# Refining an Antibody Fv Against a Kocuria N-Acetyltransferase, One Variant at a Time

The target is an N-acetyltransferase from Kocuria, or possibly one domain of it. Enzymes of this family transfer an acetyl group to an amine. The binder is an antibody Fv with a heavy and a light variable domain, and each chain is numbered sequentially from its own first residue. Structures and binding effects here are all calculated; none has been measured.

Target: MTQNPEISLQHNAERNAIELFDGDQKIGEVDYLEAHTPDGAAAWNMVHTGVRPQHRNRGLASQLVRFAMETAREHDRKVIPSCPYIQVWLRKNPDYQDLTS

Starting design: VH: DVQLQESGPSLVKPSQTLSLTCSVTGDSITKGFWSWIRKFPGNRLEYMGYVKSEWGTYYNPSLKSRISITRDTSKNQYYLDLNSVTTEDTATYYCANMNYFYWGQGTLVTVSA VL: DIVLTQSPATLSVTPGNSVSLSCRASQSILNFLHWYQQKSHESPRLLIKFANTLHSGIPSRFSGSGSGTDFTLSINSVETEDFGMYFCQQNLQLPFTFGGGTKLEIK

The predicted pose of the binder on its target:
Amino acid sequence: MTQNPEISLQHNAERNAIELFDGDQKIGEVDYLEAHTPDGAAAWNMVHTGVRPQHRNRGLASQLVRFAMETAREHDRKVIPSCPYIQVWLRKNPDYQDLTS
Amino acid sequence: DVQLQESGPSLVKPSQTLSLTCSVTGDSITKGFWSWIRKFPGNRLEYMGYVKSEWGTYYNPSLKSRISITRDTSKNQYYLDLNSVTTEDTATYYCANMNYFYWGQGTLVTVSA
Amino acid sequence: DIVLTQSPATLSVTPGNSVSLSCRASQSILNFLHWYQQKSHESPRLLIKFANTLHSGIPSRFSGSGSGTDFTLSINSVETEDFGMYFCQQNLQLPFTFGGGTKLEIK
């Protein structure tokens, strides 16, 4: 999965979250709300991205957001990028901008 | 049916910590977003924050480091702690789930000397 | 923060007449606007979600419209149980925010 065997990512549909783990310890997540676009397409409103402070500066937030985008795509969901970090991330990662329209 | 019920003191003195409990029945607090919202005199509502997990919290920046929202999954309860209260914190406090639009009945907390 | 401005602050109406309440957002919130009713000493009651979707169990005399920045709650043929406070709320961006409310009162 990853280059670091302790880092893992999972989708927790019951918690409306993409979760980031270091071993068994949750250290971050993307929080979303179920929504729909104005045109009626199913969407995830990604409202918050958080990584535990001591785990920041390791590129983990970017990995977390990428996984969240791939997971939304797998579930045929558009993405409403309400979180400022995700907005900036999408500008730097244009291959995922199709999810926002 | 899902029910949310606030409990805690109705009177708190300035500089103390306001502590409230939300008891949830009919759904597990391990799922979704569990929020606190308050309504001031004069009908202004303020979203205070949510808890989803130990590391999945959000706090309104207007409350800065004064707020803490925690949970106890074994009791199916979540909690509000608001530190260093002033009379400006007098409000009706609601627990809520903003995913499914559930609201508690609200509890009035007065901050007064 | 996204500011929601409700108008009018107070609306006096004779039962049987129809009214419209306004909510304006400081920036586009798409259709992420919800309407609540709140009577004295009660919790908020969801009426309309996502601008125009009537919540289960809410009478069809309530309807919502608008998108972007301008939203309207309409009550066709106001009944005596409809008097109270009405709030709009956005859940597009954190912190979620509420309008200042419109008081609907008997004329």
């Amino acid at each position: 999965m990853t280059q670091n065997p302790e880092i893992s990512l999972q989708h927790n549909a019951e918690r409306n979250a993409i979760e980031l783990f270091d071993g068994d310890q949750k250290i971050g997540e993307v929080d979303y709300l179920e929504a729909h676009t104005p045109d009626g397409a199913a969407a995830w409103n990604m409202v918050h991205t958080g990584v535990r402070p001591q785990h920041r500066n390791r590129g983990l937030a970017s990995q977390l957001v990428r996984f969240a985008m791939e997971t939304a795509r797998e579930h045929d969901r558009k993405v409403i990028p309400s979180c400022p970090y995700i907005q900036v991330w999408l500008r730097k990662n244009p291959d995922y901008q199709d999810l926002t329209s | 049916d899902v029910q949310l019920q606030e409990s805690g003191p109705s009177l708190v003195k300035p500089s103390q910590t306001l502590s409230l409990t939300c008891s949830v029945t009919g759904d597990s607090i391990t799922k979704g977003f569990w929020s606190w919202i308050r309504k001031f005199p004069g009908n202004r509502l303020e979203y205070m924050g949510y808890v989803k997990s130990e590391w999945g919290t959000y706090y309104n920046p207007s409350l800065k480091s004064r707020i803490s929202i925690t949970r106890d999954t074994s009791k199916n309860q979540y909690y509000l702690d608001l530190n260093s209260v002033t009379t400006e914190d007098t409000a009706t406090y609601y627990c809520a789930n903003m995913n499914y639009f559930y609201w508690g009945q609200g509890t009035l907390v007065t901050v007064s000397a | 923060d996204i500011v929601l401005t409700q108008s009018p602050a107070t609306l006096s109406v004779t039962p049987g007449n129809s009214v419209s309440l306004s909510c304006r957002a400081s920036q586009s919130i798409l259709n992420f606007l919800h309407w609540y009713q709140q009577k004295s000493h009660e919790s908020p009651r969801l009426l309309i979600k996502f601008a125009n979707t009537l919540h289960s169990g809410i009478p069809s005399r309530f309807s919502g419209s608008g998108s972007g920045t301008d939203f309207t709650l309409s009550i066709n043929s106001v009944e005596t149980e409809d008097f109270g406070m009405y709030f709009c709320q956005q859940n597009l961006q954190l912190p979620f925010t509420f309008g200042g409310g419109t008081k609907l009162e008997i004329k």

In the starting model, the heavy chain covers one side of the site. Heavy Lys31 lies against target Glu14, at a helix. Heavy Lys52 forms a salt bridge with target Asp31, and its side chain also hydrogen-bonds to the backbone of target Arg15 and Asn16. Heavy Trp55 rests on target Lys26 and Arg52, while heavy Phe33 covers target Asp31, Tyr32 and Leu33.

The light chain takes the more apolar side. Light Phe32 sits on target Ala35, Asn45 and Ile80, light Leu94 on target Val47, and light Phe96 on target Leu33. The backbones of light Asn91 and Leu92 hydrogen-bond to target Asn45, and that of Leu92 also reaches target Ser82.

Each variant below is compared with the baseline, meaning the best-ranked design so far. Try to guess each outcome from the changes named first.

## 1. Heavy Gly56Ile/light Asn31Ser

This variant places a branched apolar side chain in CDR-H2 and shortens a polar one in CDR-L1. It is a poorer predicted binder, so the baseline stays as it is. Heavy Gly56 only grazes target Glu29, and light Asn31 makes slight contact with target His36 and Thr37. Neither replacement settles into a position the model trusts. One possible reason is that apolar isoleucine gains little beside charged Glu29, but the two effects cannot be separated.

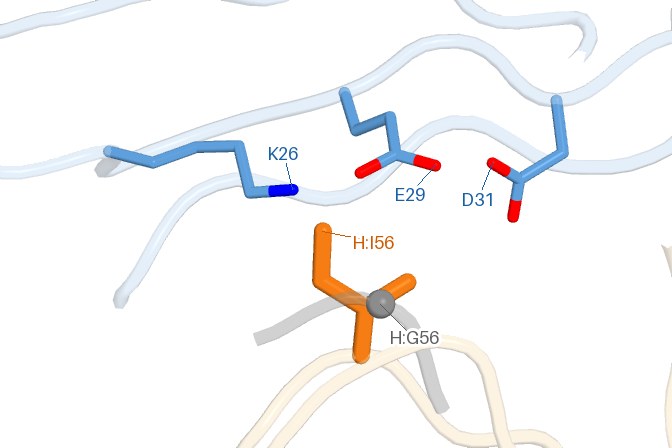
Heavy Gly56Ile, old side chain gray and new one orange, near target Lys26, Glu29 and Asp31 in blue. In every panel, a dashed line is a polar contact in that particular model; the discussion ignores those that don't recur across predictions.

## 2. Light Asn31Ser/light Phe96Leu

Here the CDR-L1 serine returns, joined by a smaller apolar side chain in CDR-L3. The modelled interface deteriorates sharply, and the baseline is kept. Light Phe96 packs against target Leu33, whereas neither Leu96 nor Ser31 is placed with confidence. Leucine is also apolar but lacks the broad aromatic ring, which may weaken the cover over target Leu33. Ser31 may contribute to the loss as well.

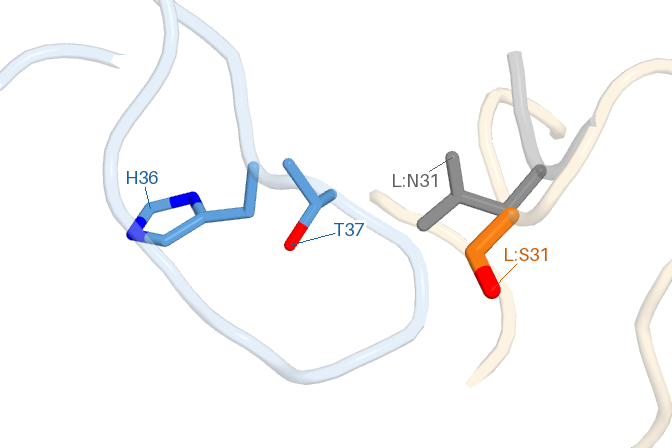
Light Asn31Ser beside target His36 and Thr37.

## 3. Light Leu30Phe/light Phe50Leu

This variant enlarges an apolar residue in CDR-L1 and trims another in CDR-L2. It is a much poorer predicted binder and is not carried forward. Light Leu30 lightly touches target Pro38 and Ile80, and light Phe50 has no steady target contact in the baseline. Both new side chains are uncertainly placed. The greater bulk of Phe30 may be hard to fit, though these contacts are too sparse to explain so large a drop.

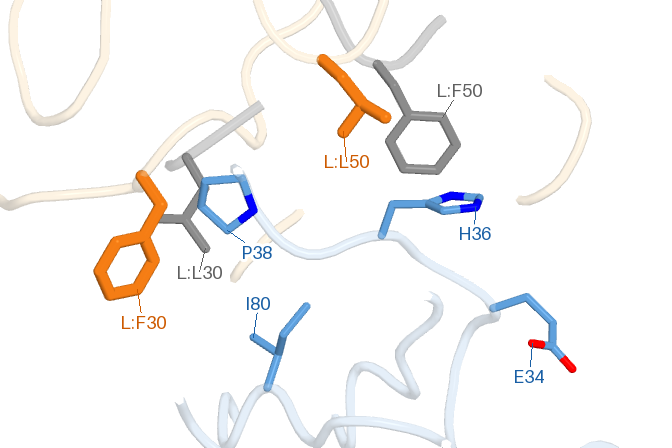
Light Leu30Phe and Phe50Leu, with target Glu34, His36, Pro38 and Ile80.

## 4. Heavy Ser53Trp/light Asn31His

A small polar residue in CDR-H2 becomes a large aromatic one, and CDR-L1 gains an imidazole ring. The variant is predicted to bind about as well as the baseline, which remains unchanged. Heavy Ser53 hydrogen-bonds to target Lys26; Trp53 instead bonds to target Glu29 and packs on Lys26, Ile27 and Glu29. Light His31 hydrogen-bonds through its side chain to the backbone of target His36 and packs on His36, Thr37 and Pro38. Meanwhile, heavy Trp55 loses its packing on target Lys26, so the larger Trp53 may partly replace a neighbor's contact rather than add to it.

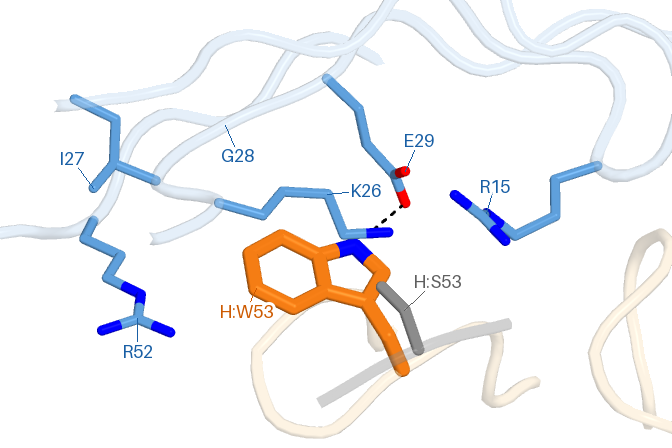
Heavy Ser53Trp among target Arg15, Lys26, Ile27, Gly28, Glu29 and Arg52.

## 5. Heavy Ser53Thr/light Leu92Gly

Threonine adds a methyl group in CDR-H2, while glycine removes a whole side chain in CDR-L3. This is a poorer predicted binder, and the baseline stands. Heavy Ser53 loses its hydrogen bond to target Lys26, and light Leu92 loses its backbone bonds to target Asn45 and Ser82, with no trusted placement for either replacement. Glycine is unusually flexible, so it may hold that stretch of backbone less firmly. The share due to Thr53 is unknown.

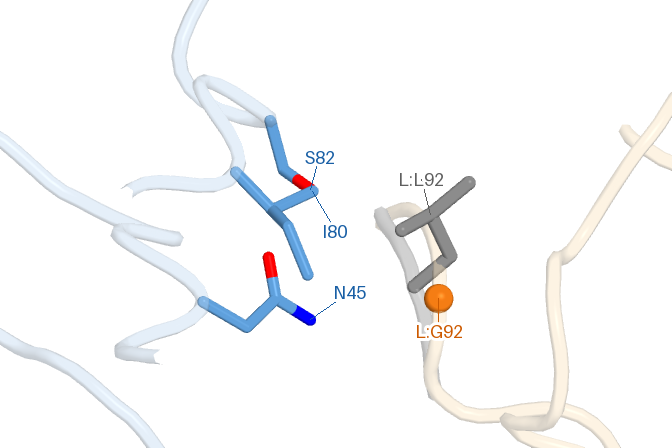
Light Leu92Gly near target Asn45, Ile80 and Ser82.

## 6. Heavy Lys31Arg/heavy Thr57Tyr

One positive charge replaces another in CDR-H1, and a small residue in CDR-H2 becomes a large aromatic one. The modelled interface improves greatly, and both changes enter the baseline. Heavy Arg31 still packs on target Glu14, an oppositely charged partner. Thr57 barely meets target His48, whereas the backbone of Tyr57 hydrogen-bonds to it. Heavy Ser53 also gains a bond to target Glu29, and light Phe50 now packs on target Ala35. The added contacts fit the gain, but nothing here shows which change matters more.

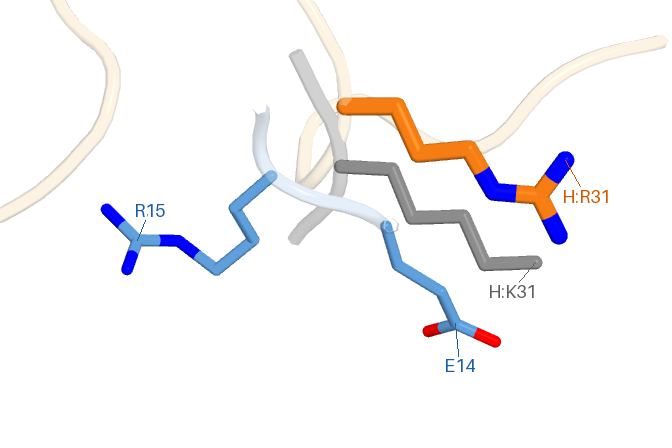
Heavy Lys31Arg beside target Glu14 and Arg15.

## 7. Light Asn31Gly/light Asn91Asp

Glycine removes the CDR-L1 side chain, and aspartate brings a negative charge into CDR-L3. The variant is a far poorer predicted binder, so neither change is kept. In the current baseline, the side chain of light Asn31 hydrogen-bonds to the backbone of target His36 and packs on target Pro38. Light Asn91 packs on target Leu33, and its backbone bonds to target Asn45. The model is sure of neither new residue. Glycine has no side chain with which to replace the His36 bond, and a charge near apolar Leu33 may be costly too.

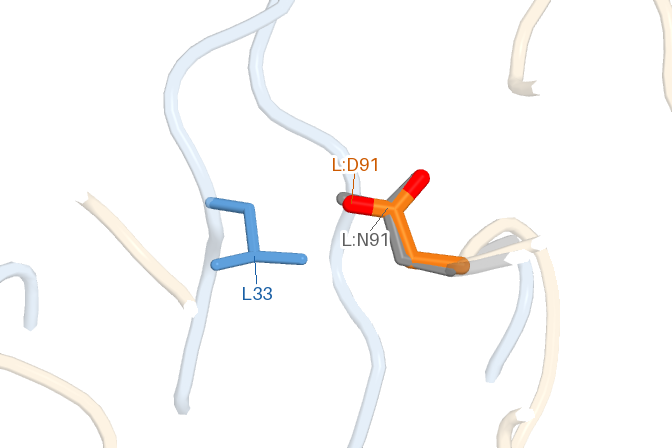
Light Asn91Asp beside target Leu33.

## 8. Heavy Thr30Ser/light Phe32Tyr

Both changes are modest: a lost methyl group in CDR-H1 and an added hydroxyl in CDR-L1. Even so, the modelled interface deteriorates, and the baseline is retained. Heavy Ser30 keeps only a slight touch on target Arg15. Light Tyr32 gains a side-chain hydrogen bond to the backbone of target His36 but no longer packs on target Asn45. Packing by light Asn31, Phe50 and Asn91 is also lost. The polar hydroxyl may suit this largely apolar patch less well than plain phenylalanine, though Ser30 could share the blame.

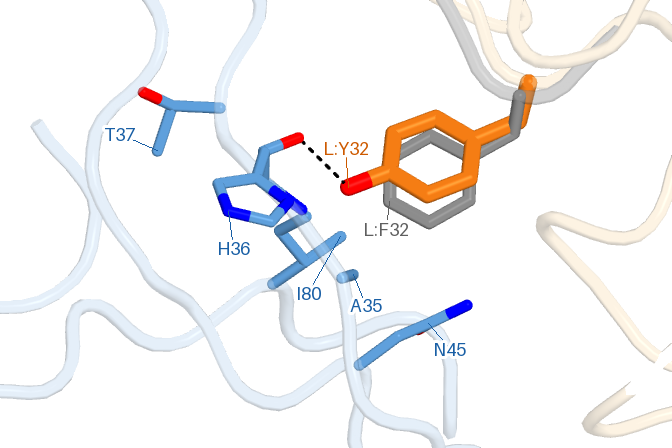
Light Phe32Tyr with target Ala35, His36, Thr37, Asn45 and Ile80.

## 9. Heavy Trp55Val

A single change replaces a large aromatic residue in CDR-H2 with a compact branched one. It is a better predicted binder, and Val55 joins the baseline. Heavy Trp55 packs on target Lys26, Ile27, Gly28, Arg52 and Pro53, with a side-chain hydrogen bond to the backbone of Lys26. Val55 gives up that bond and Pro53 but still covers the other four residues. The contact list alone does not explain a gain; perhaps a smaller apolar side chain is simply sufficient here.

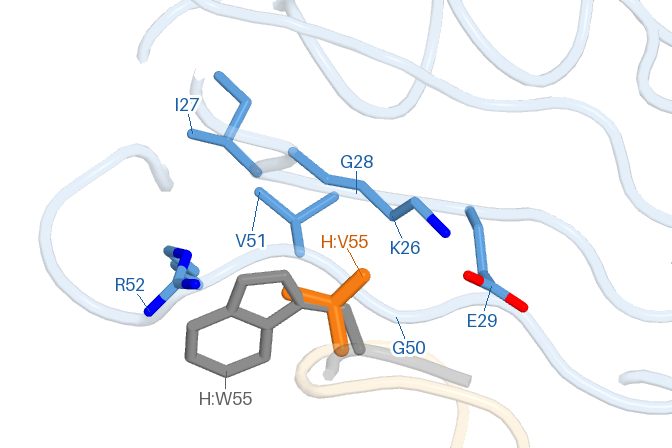
Heavy Trp55Val near target Lys26, Ile27, Gly28, Glu29, Gly50, Val51 and Arg52.

## 10. Heavy Val55Trp/light Leu30Asn

Tryptophan returns to CDR-H2 while a polar residue replaces leucine in CDR-L1. The result is a much poorer predicted binder, and the baseline keeps Val55 and Leu30. Heavy Trp55 recovers its bond to the backbone of target Lys26 and its packing on target Pro53. Light Leu30 touches target Pro38 and Ile80, but Asn30 has no steady partner. Polar asparagine probably suits those apolar neighbors less well, and the previous variant suggests that Trp55 carries a cost of its own.

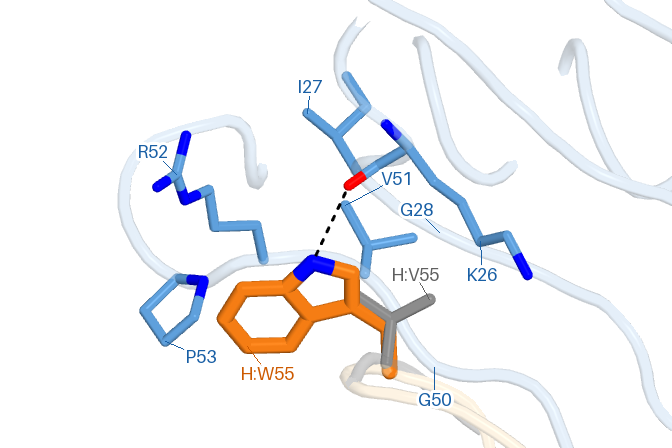
Heavy Val55Trp near target Lys26, Ile27, Gly28, Gly50, Val51, Arg52 and Pro53.

## 11. Heavy Lys52Gln/heavy Asn99Leu

This variant removes a positive charge from CDR-H2 and swaps a polar CDR-H3 residue for an apolar one. The modelled interface holds level, so the baseline does not move. Heavy Lys52 has its salt bridge with target Asp31; Gln52 replaces it with hydrogen bonds to target Glu29 and Asp31 and keeps its links to target Arg15. Heavy Asn99 loses its bond to target Asn16, and Leu99 only brushes Asn16 and Leu33. Gln52's neutral polar bonds may offset the lost charge pairing.

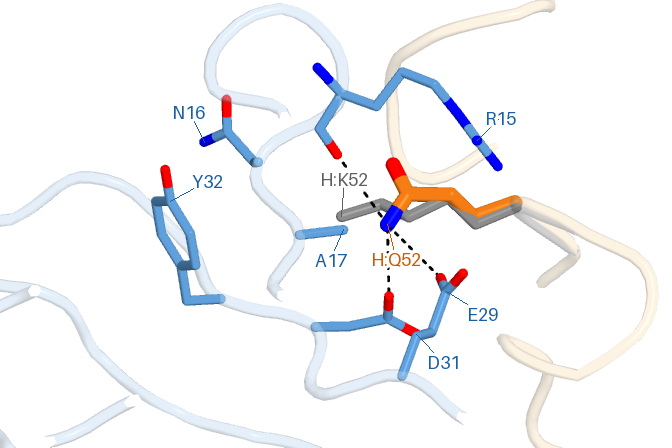
Heavy Lys52Gln among target Arg15, Asn16, Ala17, Glu29, Asp31 and Tyr32.

## 12. Light Leu92Tyr

Tested alone, this CDR-L3 change brings in a larger aromatic side chain with a hydroxyl. It is predicted to bind about as well as the baseline, which keeps Leu92. The backbone bonds to target Asn45 and Ser82 survive, and Tyr92 adds packing on target Ile80. Heavy Arg31 also forms a salt bridge with target Glu14. The position may tolerate the swap because its main bonds come from the backbone, although the extra contacts bring no predicted gain.

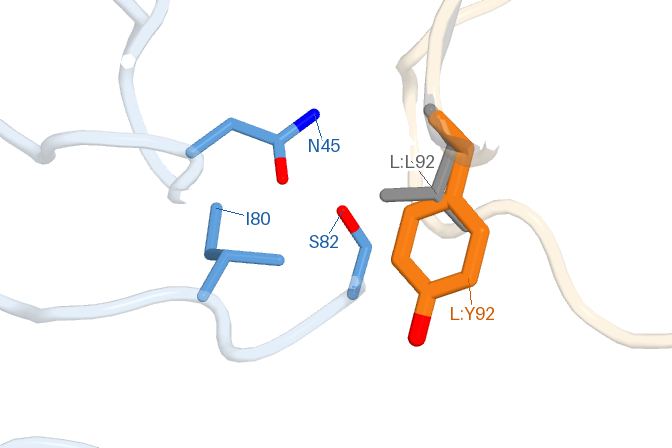
Light Leu92Tyr near target Asn45, Ile80 and Ser82.

## 13. Heavy Glu54Asp/heavy Tyr57Arg

Both changes fall in CDR-H2: a shorter acid, and a positive charge in place of an aromatic ring. Predicted binding is essentially unchanged, and neither is carried forward. Heavy Glu54 only skims target Lys26 and Arg52, while Asp54 forms a salt bridge with Arg52. Heavy Arg57 preserves the backbone bond to target His48. That retained bond may help explain why losing the ring costs little, but opposing effects could also cancel.

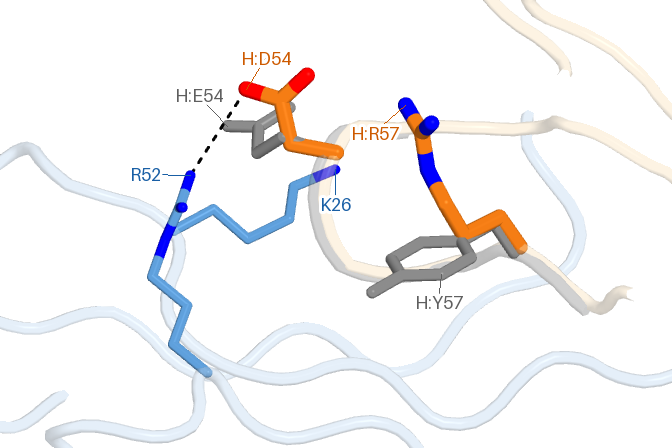
Heavy Tyr57Arg and Glu54Asp, with target Lys26 and Arg52.

## 14. Heavy Val55Trp/light Leu92Phe

Tryptophan is tried again in CDR-H2, now with an aromatic residue in CDR-L3. This is a poorer predicted binder, and the baseline remains. Heavy Trp55 regains its bond to the backbone of target Lys26 and its contact with target Pro53. Light Phe92 keeps its backbone bonds and adds packing on target Ile80. More contacts thus accompany a worse result, and the contact list does not say why. The outcome does agree with the single change at heavy 55.

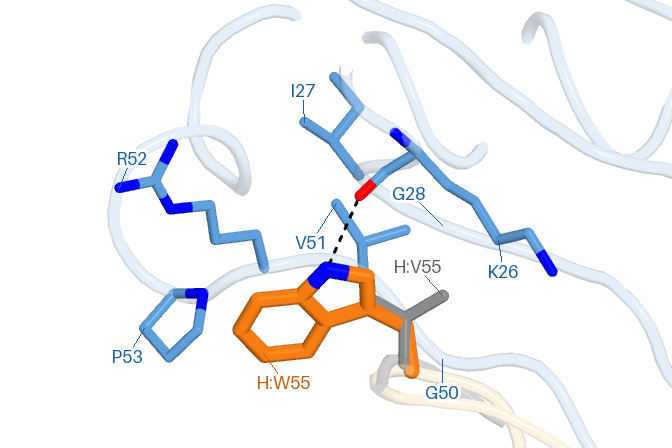
Heavy Val55Trp in its second pairing, near target Lys26, Ile27, Gly28, Gly50, Val51, Arg52 and Pro53.

## 15. Heavy Tyr57Ile/light Gln93Met

Two apolar residues replace an aromatic one in CDR-H2 and a polar one in CDR-L3. The modelled interface improves, and both changes join the baseline. Heavy Ile57 drops the backbone bond to target His48 and barely touches that residue. Light Met93 makes only slight contact with target Ser82 and Gln87. Elsewhere, heavy Lys52 shifts its packing from target Arg15 to Asn16. These contacts do not clearly account for the gain, nor do they divide it between the two changes.

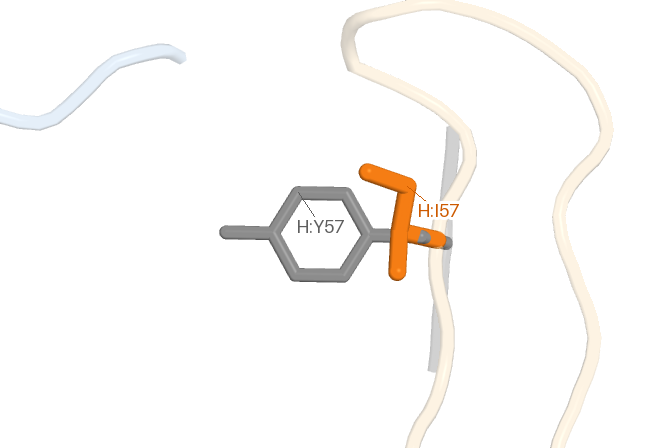
Heavy Tyr57Ile, with no target residue close enough to be drawn.

## The final design

The best predicted binder carries heavy Lys31Arg, Trp55Val and Thr57Ile with light Gln93Met, and it ranks far above the starting design.

Final design: VH: DVQLQESGPSLVKPSQTLSLTCSVTGDSITRGFWSWIRKFPGNRLEYMGYVKSEVGIYYNPSLKSRISITRDTSKNQYYLDLNSVTTEDTATYYCANMNYFYWGQGTLVTVSA VL: DIVLTQSPATLSVTPGNSVSLSCRASQSILNFLHWYQQKSHESPRLLIKFANTLHSGIPSRFSGSGSGTDFTLSINSVETEDFGMYFCQQNLMLPFTFGGGTKLEIK

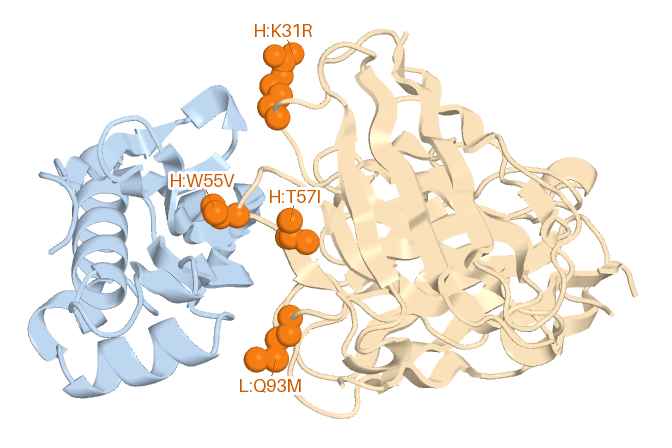
The whole final complex, target pale blue and binder pale orange, with the side chains that differ from the start as orange spheres.

## What this target wants from a binder

The predictions favor a charged and polar heavy-chain side. At heavy 31, arginine suits target Glu14 and forms a salt bridge with it in the final model, though its benefit was never isolated. Heavy 52 needs a long polar side chain facing target Asp31: lysine serves, and glutamine appears tolerable. Heavy 55 gives the clearest lesson. Compact, apolar valine is favored over tryptophan, even though tryptophan makes more contacts. Heavy 57 is permissive, and isoleucine's advantage there remains tied to light Met93.

On the light chain, the predictions favor keeping apolar side chains at 30, 32, 50 and 96, facing the area around target Leu33, Ala35 and Ile80. Phenylalanine looks preferable at 32, 50 and 96, and leucine at 30, although every test of these positions included a second change. Light 31 wants a side chain that can reach the backbone of target His36. Asparagine does so and histidine seems acceptable, while serine and glycine appear only in poorer variants. Light 91 is best left as asparagine. Light 92 accepts leucine or tyrosine, but glycine is a risk.

Above all, avoid judging a change by how much it touches. Here, added contacts sometimes accompany no predicted gain, or even a loss.